# Mutating a nanobody against cardiac myosin-binding protein C

The target was a fibronectin type-III domain of human cardiac myosin-binding protein C.

Target sequence: EPTHLAVEDVSDTTVSLKWRPPERVGAGGLDGYSVEYCPEGCSEWVAALQGLTEHTSILVKDLPTGARLLFRVRAHNMAGPGAPVTTTEPVTVQEI

Starting nanobody, numbered sequentially like the target: QVQLVETGGGLVQPGGSLRLSCAASGFTSGPLYMGWARQVPGKGLEWVSYIFSGGNTYYQDSVKGRFTISRDNAKSTVYLQMNSLKPEDTAVYYCATAHFPYGYRYPRISWGQGTQVTVSS

Predicted starting complex, target first:
Amino acid sequence: EPTHLAVEDVSDTTVSLKWRPPERVGAGGLDGYSVEYCPEGCSEWVAALQGLTEHTSILVKDLPTGARLLFRVRAHNMAGPGAPVTTTEPVTVQEI
Amino acid sequence: QVQLVETGGGLVQPGGSLRLSCAASGFTSGPLYMGWARQVPGKGLEWVSYIFSGGNTYYQDSVKGRFTISRDNAKSTVYLQMNSLKPEDTAVYYCATAHFPYGYRYPRISWGQGTQVTVSS
């Protein structure tokens, strides 16, 4: 799984995330990362992008102001998605 | 193209009720969330309420306890029940949804044309 998932910045409609690659990458290397978010107390996670990003950061745009969201990141390789890292506290989408 | 059609606005006395409806069509995948924002005269656009695809809801503090957002089982229509209306609720109410456009990796917001709600004696 990725490490050091952190919220870098928050605006009224965006959240900027950054993380580091997993320390162990299986045979075949890394295909990329999926990013999802979920309202606090949710049952279904929502994709922040379709597909994978090769970067270790993302600016998640067009979020509804005032939402309290958890974010999670998974590394993917040829064996499929790995275990996620999740933000430890909900992020409130509001610039302050 | 996603299309959003709002209905149910109008003129109502303080303390009255209105129910807004928003019918959505044209999604290539399901929406991430749907909801209502309003444009109050002399102020900017503000979110009022929204509902996520998983069912979680949000309400602006000024409308909590008075407004209720809901959706039908097909998840293509959302409703905003507005009770105990106050003059400060007067605004143009816009339906909005976040969704993935065809061929795009990142979501965008689509907006309806708006429906006027006027609370006045």

Every structure and binding outcome here was computed from models of the complex, and none was measured.

## Step 1: F52W

When F52W went into the binder, predicted affinity held roughly steady. Phe52 in CDR2 had rested against the target's Tyr37, Pro39, Pro64 and Leu69, and tryptophan reached the same residues. This greasy patch apparently accepted a larger ring without rewarding it, while the binder's Tyr50 lost its packing against target Ala67. The starting design remained the reference, the best so far.

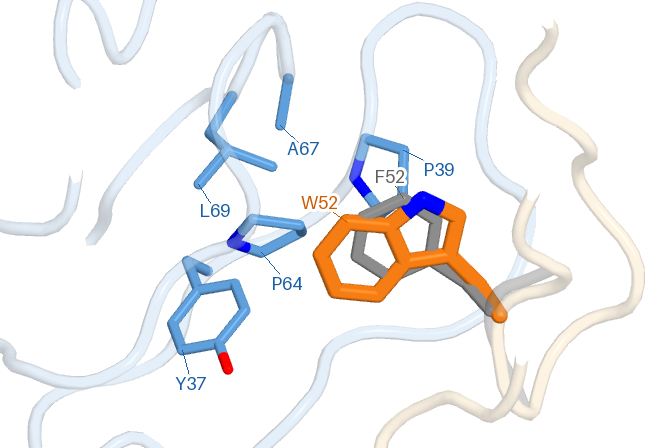
F52W beside target Tyr37, Pro39, Pro64 and Leu69, with the old side chain gray, the new one orange and the target's residues blue. Here and below, any dashes link polar atoms that lie close in one sampled model; the text goes by what most predictions agree on, which may be fewer bonds.

## Step 2: P107R

On this prediction, P107R would make binding weaker. Pro107 in CDR3 had only grazed the target's Ala48, Lys61 and Asp62, and the arginine variant could not be placed reliably. Proline may have helped shape the loop, or a long, charged side chain may have fitted poorly. Proline stayed.

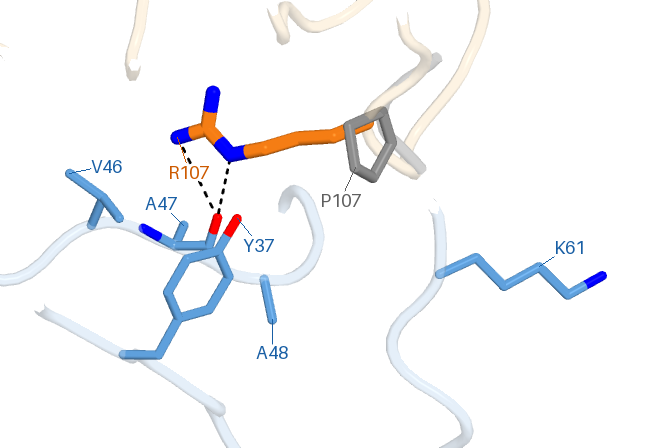
P107R with target Tyr37, Val46, Ala48 and Lys61.

## Step 3: G54T

I'd call G54T a big winner for predicted binding. Gly54 in CDR2 had hardly reached the target's Ser43 and Glu44, whereas threonine settled against Cys42 and Glu44. The binder's Phe52 also picked up target Ala67, and its Phe100 picked up Ala48. A compact side chain probably filled space that glycine had left empty beside this target loop. This design became the reference.

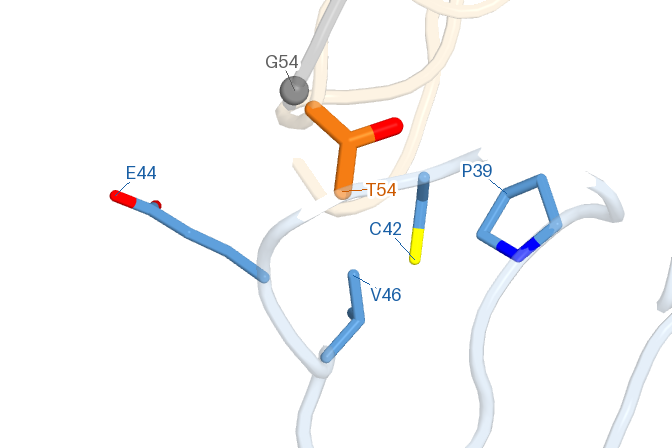
G54T with target Pro39, Cys42, Glu44 and Val46.

## Step 4: Y58W

Against the reference, Y58W likely won on binding in the model. Tyr58 in CDR2 had lain against the target's Gly66. Tryptophan kept that contact and added a hydrogen bond to the glycine's backbone. Glycine leaves its backbone exposed, which plausibly suited a flat ring carrying an NH donor. Although the binder's Asn56 lost its bond to the target's Glu40 backbone, Trp58 was carried forward.

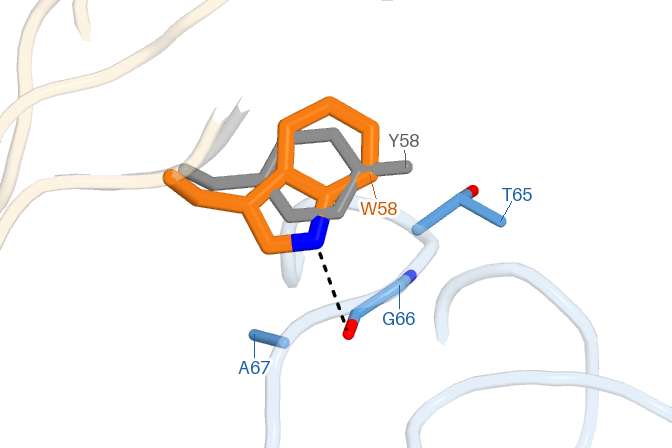
Y58W with target Thr65, Gly66 and Ala67.

## Step 5: Y50V and P107E

Computed against the reference, Y50V with P107E was strongly negative for binding. Tyr50 in CDR2 had hydrogen-bonded to the backbone of target Pro64, Thr65 and Ala67 while packing against Pro64 and Ala67. Valine retained only the Pro64 packing, and the binder's Phe52 and Thr54 also shed contacts.

Glu107 bonded to target Tyr37 and pressed against Asp62, possibly an awkward meeting of like charges. Either mutation could have done the damage, and both were dropped.

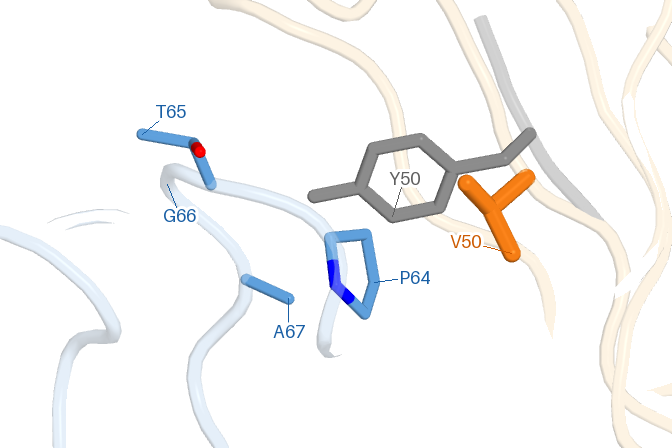
Y50V with target Pro64, Thr65, Gly66 and Ala67.

## Step 6: Y106H

With Y106H in the binder, modeled affinity barely moved. Histidine leaned on the target's Leu49 as Tyr106 had, suggesting that a smaller ring could do this CDR3 job. The binder's Asn56 and Arg105 gained hydrogen bonds to the backbone of target Glu40 and Gln50, respectively, without evident benefit. The reference was unchanged.

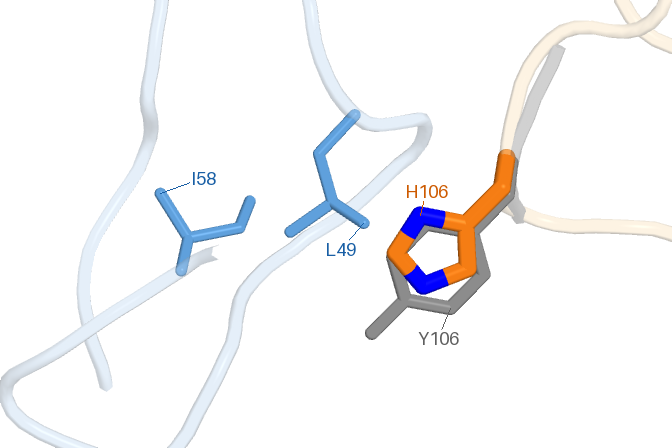
Y106H with target Leu49 and Ile58.

## Step 7: R105Y

By this prediction, R105Y would leave binding about the same. Arg105 in CDR3 had touched the target's Leu49, paired backbone to backbone with Gln50 and bonded to the Leu52 backbone. Tyrosine preserved all that, spread across Gln50, Gly51 and Leu52, and added a bond to the Thr53 backbone. The richer contacts did not explain the tie, and arginine stayed.

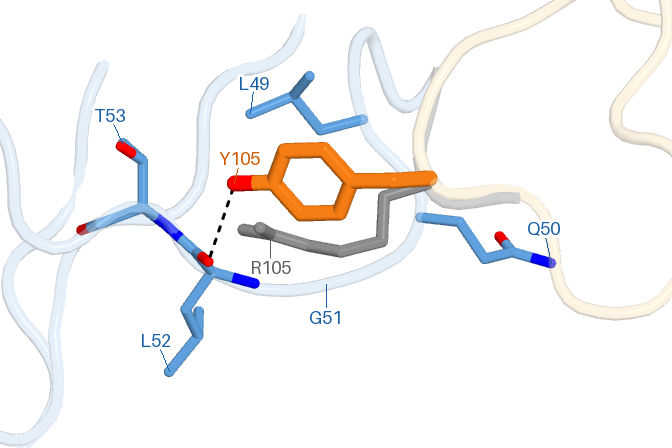
R105Y along target Leu49 through Thr53.

## Step 8: Y33M

I'd call Y33M a heavy loser for predicted binding. Tyr33 in CDR1 had packed against the target's Pro64 and hydrogen-bonded to the Asp62 backbone. Methionine has neither a ring nor a hydroxyl, and the variant found no dependable binding position. Either feature, or both, may have mattered. Tyrosine was retained.

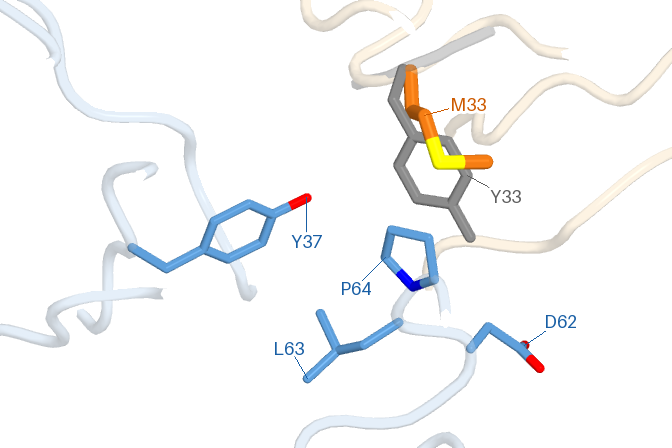
Y33M, overlaid on the earlier design's pose, with target Tyr37, Asp62, Leu63 and Pro64.

## Step 9: R108E

R108E likely tied with the reference on modeled binding. Arg108 in CDR3 had only brushed the target's Asp62, and glutamate did likewise. Reversing a charge near an acidic residue might have mattered, but this position seemed too peripheral to feel it. The mutation was not kept.

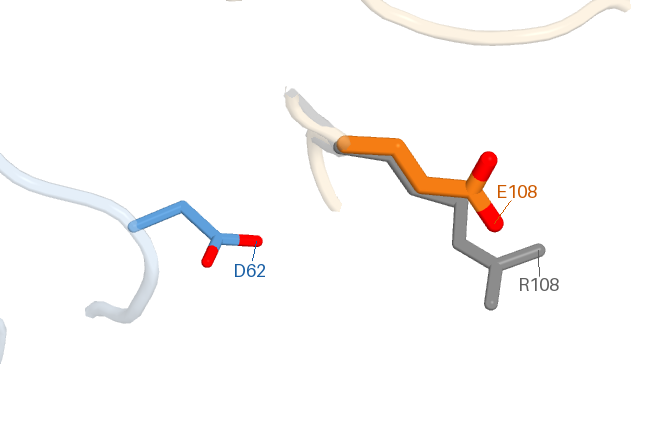
R108E with target Asp62.

## Step 10: Y33R and Y106R

The computed outcome for Y33R with Y106R was sharply negative for binding. The binder gave up the tyrosine that engaged target Asp62 and Pro64, along with the one against Leu49, and no convincing complex emerged. Flexible, charged side chains were plausibly poor substitutes on those nonpolar contacts. The result echoed Y33M, though it could not be assigned to either position. Both tyrosines stayed.

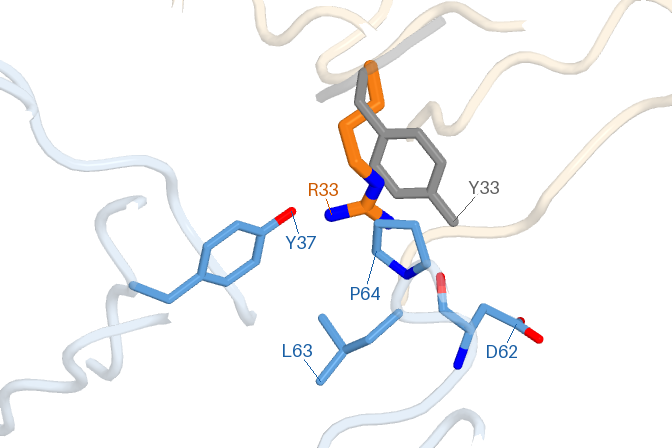
Y33R, overlaid on the earlier design's pose, with target Tyr37, Asp62, Leu63 and Pro64.

## Step 11: R105F and Y106H

When R105F and Y106H went in together, predicted affinity rose. Phe105 lay along the target from Leu49 to Thr53, keeping the backbone pairing with Gln50 but giving up arginine's bond to Leu52. His106 touched target Lys61, where tyrosine had touched Leu49, and the binder's framework Trp47 lost contact with target Pro64.

Broad packing by a nonpolar ring may have helped. However, Y106H alone had tied and R105F was never tried alone, so the credit belonged to the pair. Both entered the reference.

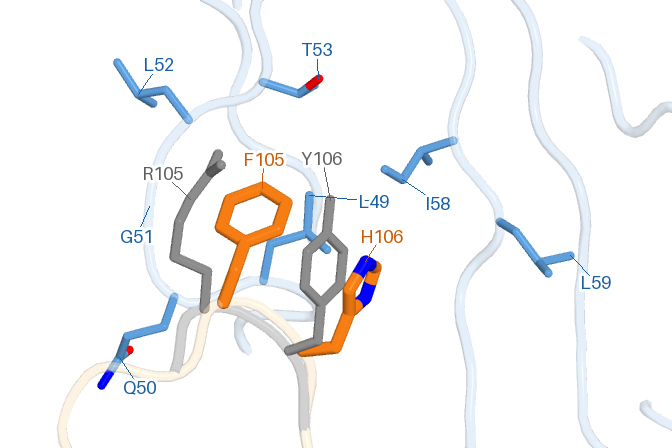
R105F and Y106H with target Leu49 through Thr53, Ile58 and Leu59.

## Step 12: Y50F

On this prediction, Y50F would weaken binding. Phenylalanine still packed against the target's Pro64 and Ala67, but the hydrogen bonds to the backbone of Pro64, Thr65 and Ala67 vanished. Elsewhere, the binder's Trp47 regained target Pro64 and its Phe100 lost Ala47. Since the mutation removed only a hydroxyl, it was good evidence that this group helped secure the target loop. Tyr50 stayed.

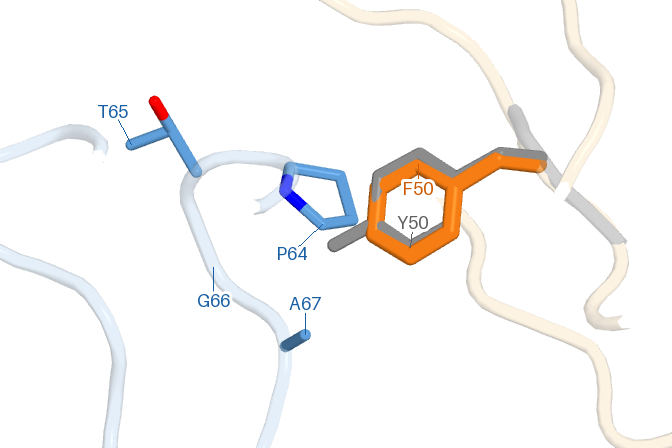
Y50F with target Pro64, Thr65, Gly66 and Ala67.

## Step 13: H106V and P107Y

I'd call H106V with P107Y a major loser for modeled binding. His106 had met the target's Lys61, with Pro107 skimming Ala48, Lys61 and Asp62. After the swap, the binder's placement was too uncertain to interpret. Every design lacking Pro107 had fared worse, consistent with a role in loop shape, but losing the ring at 106 could also have hurt. Neither mutation was kept.

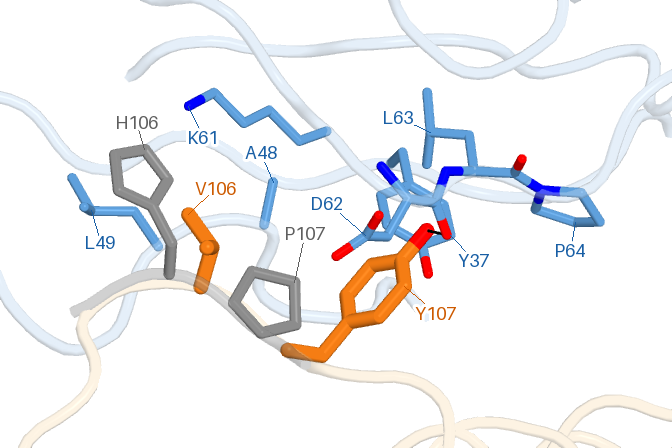
H106V and P107Y with target Tyr37, Leu49, Lys61, Asp62 and Pro64.

## Step 14: F52H

Against the reference, F52H likely lost badly on predicted binding. Phe52 had nestled among the target's Tyr37, Pro39, Pro64, Ala67 and Leu69, and histidine yielded no trustworthy pose. Given that tryptophan had been tolerated, this patch seemed to need a sizable hydrophobic ring, with histidine too small or too polar. Phenylalanine remained.

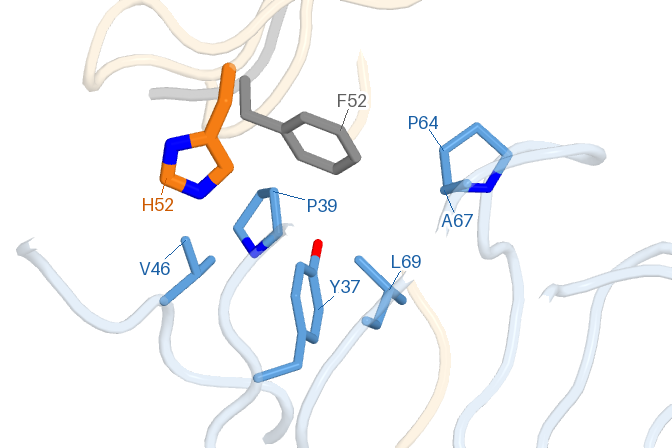
F52H, overlaid on the earlier design's pose, with target Tyr37, Pro39, Pro64, Ala67 and Leu69.

## Step 15: L32F

Computed against the reference, L32F came out negative for binding. Leu32 in CDR1 and its replacement both packed against the target's Val46, and the binder's Asn56 even regained its bond to the target's Glu40 backbone. The contacts offered no explanation, though the rigid ring may have fitted less comfortably. Leucine stayed.

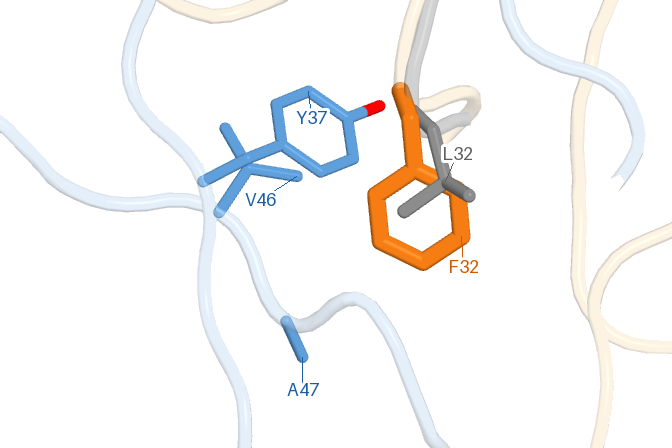
L32F with target Tyr37, Val46 and Ala47.

## Step 16: S53G and F105Y

When S53G and F105Y were introduced, predicted affinity fell steeply. Ser53 in CDR2 had just reached the target's Val46, while glycine made no lasting contact. Tyr105 added bonds to the backbone of target Leu52 and Thr53 but lost the packing against Gly51. The binder's Phe52, Thr54 and His106 lost target Ala67, Cys42 and Lys61, respectively.

Tyr105 had been tolerated earlier, so glycine loosening CDR2 was a reasonable suspicion, but it was not tested alone. The pair was discarded.

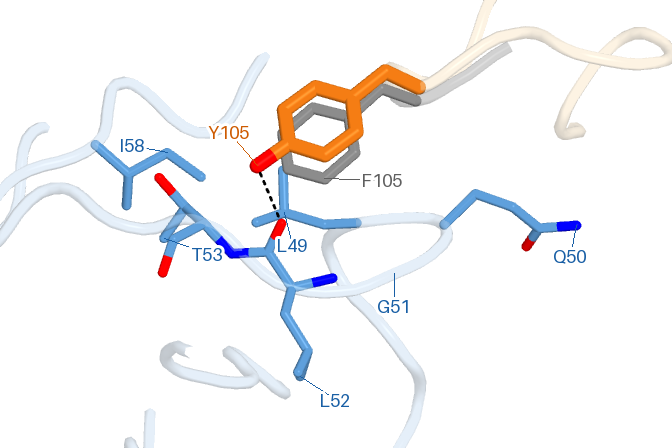
F105Y with target Leu49 through Thr53 and Ile58.

## Step 17: F100M and R108S

By this prediction, F100M with R108S would make binding much weaker. Phe100 in CDR3 had covered the target from Ala47 to Gln50, and methionine no longer reached Ala47. Ser108, like arginine, scarcely met target Asp62.

The binder's Phe105 and His106 lost target Gly51 and Lys61, respectively, although its Trp47 gained Pro64 and Thr65. Position 108 had already tolerated a charge reversal, making the missing ring the likelier, though unproven, cause. The reference stood.

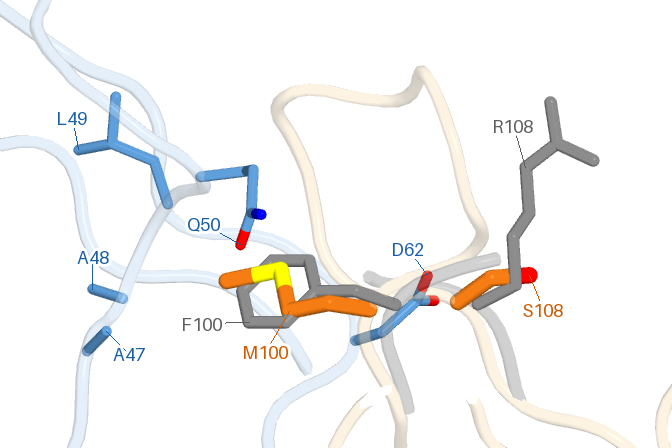
F100M and R108S with target Ala47 through Gln50 and Asp62.

## Step 18: Y104R

I'd call Y104R about neutral for predicted binding. Tyrosine and arginine at this CDR3 position both made only glancing contact with the target's Gln50. With so little at stake, even a big change in chemistry apparently mattered little. Tyr104 was left in place.

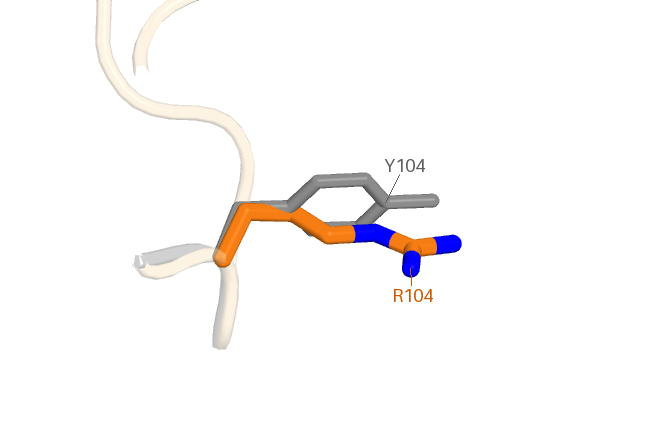
Y104R, with no target residue close enough to be drawn.

## Step 19: F100V

Against the reference, F100V likely lost by a wide margin on modeled binding. Valine replaced the ring spanning the target's Ala47, Ala48, Leu49 and Gln50, and the binder no longer docked convincingly. This time position 100 was changed alone, and being hydrophobic was evidently not enough. The stretch seemed to need phenylalanine's breadth, so Phe100 stayed.

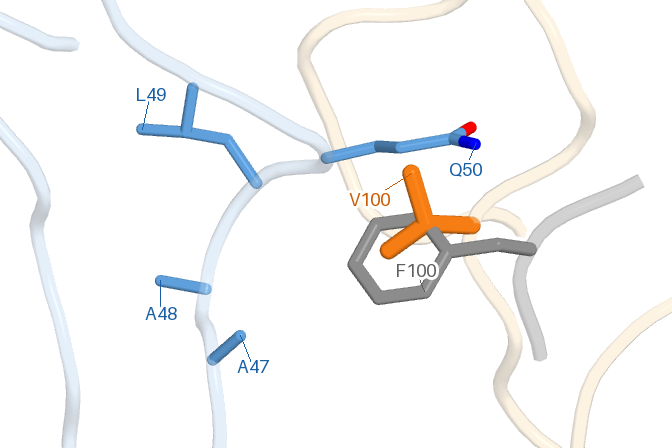
F100V with target Ala47, Ala48, Leu49 and Gln50.

## The final design and what the target wanted

The best design carried G54T, Y58W, R105F and Y106H. It had a confidently modeled interface and was predicted to bind far better than the starting nanobody.

Final sequence: QVQLVETGGGLVQPGGSLRLSCAASGFTSGPLYMGWARQVPGKGLEWVSYIFSTGNTWYQDSVKGRFTISRDNAKSTVYLQMNSLKPEDTAVYYCATAHFPYGYFHPRISWGQGTQVTVSS

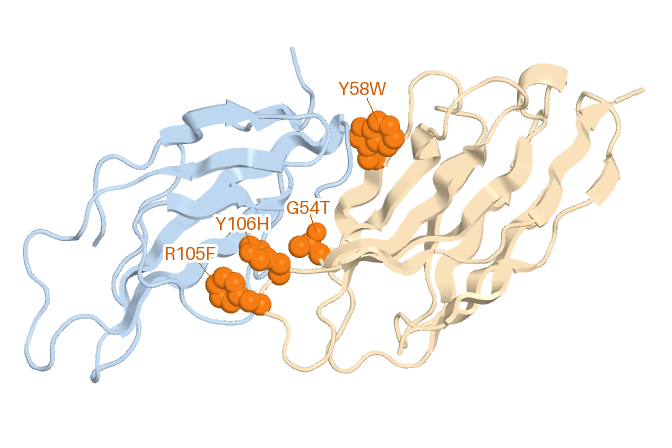
The whole final complex, with the target pale blue, the binder pale orange and side chains that differ from the start shown as orange spheres.

The predictions favored an interface built on aromatic rings. Binder positions 33 and 50 did best with tyrosine, which combined packing against target Pro64 with hydrogen bonds to the nearby backbone. Position 52 wanted phenylalanine or tryptophan for the hydrophobic patch around target Tyr37, Pro39 and Leu69, and position 100 wanted phenylalanine across Ala47 to Gln50.

Around that core, the models favored threonine at binder position 54 against target Cys42 and Glu44, and tryptophan at 58 over Gly66. They also preferred Phe105 and His106 as a pair, meeting target Leu49 to Thr53 and Lys61. Binder positions 104 and 108 offered little leverage.

The predictions argued against removing the rings at binder positions 33 and 100, stripping the hydroxyl from Tyr50, putting histidine at 52 or enlarging Leu32 to phenylalanine. They also favored leaving Pro107 alone and, less certainly, Ser53, even though both sat at the fringe of the interface.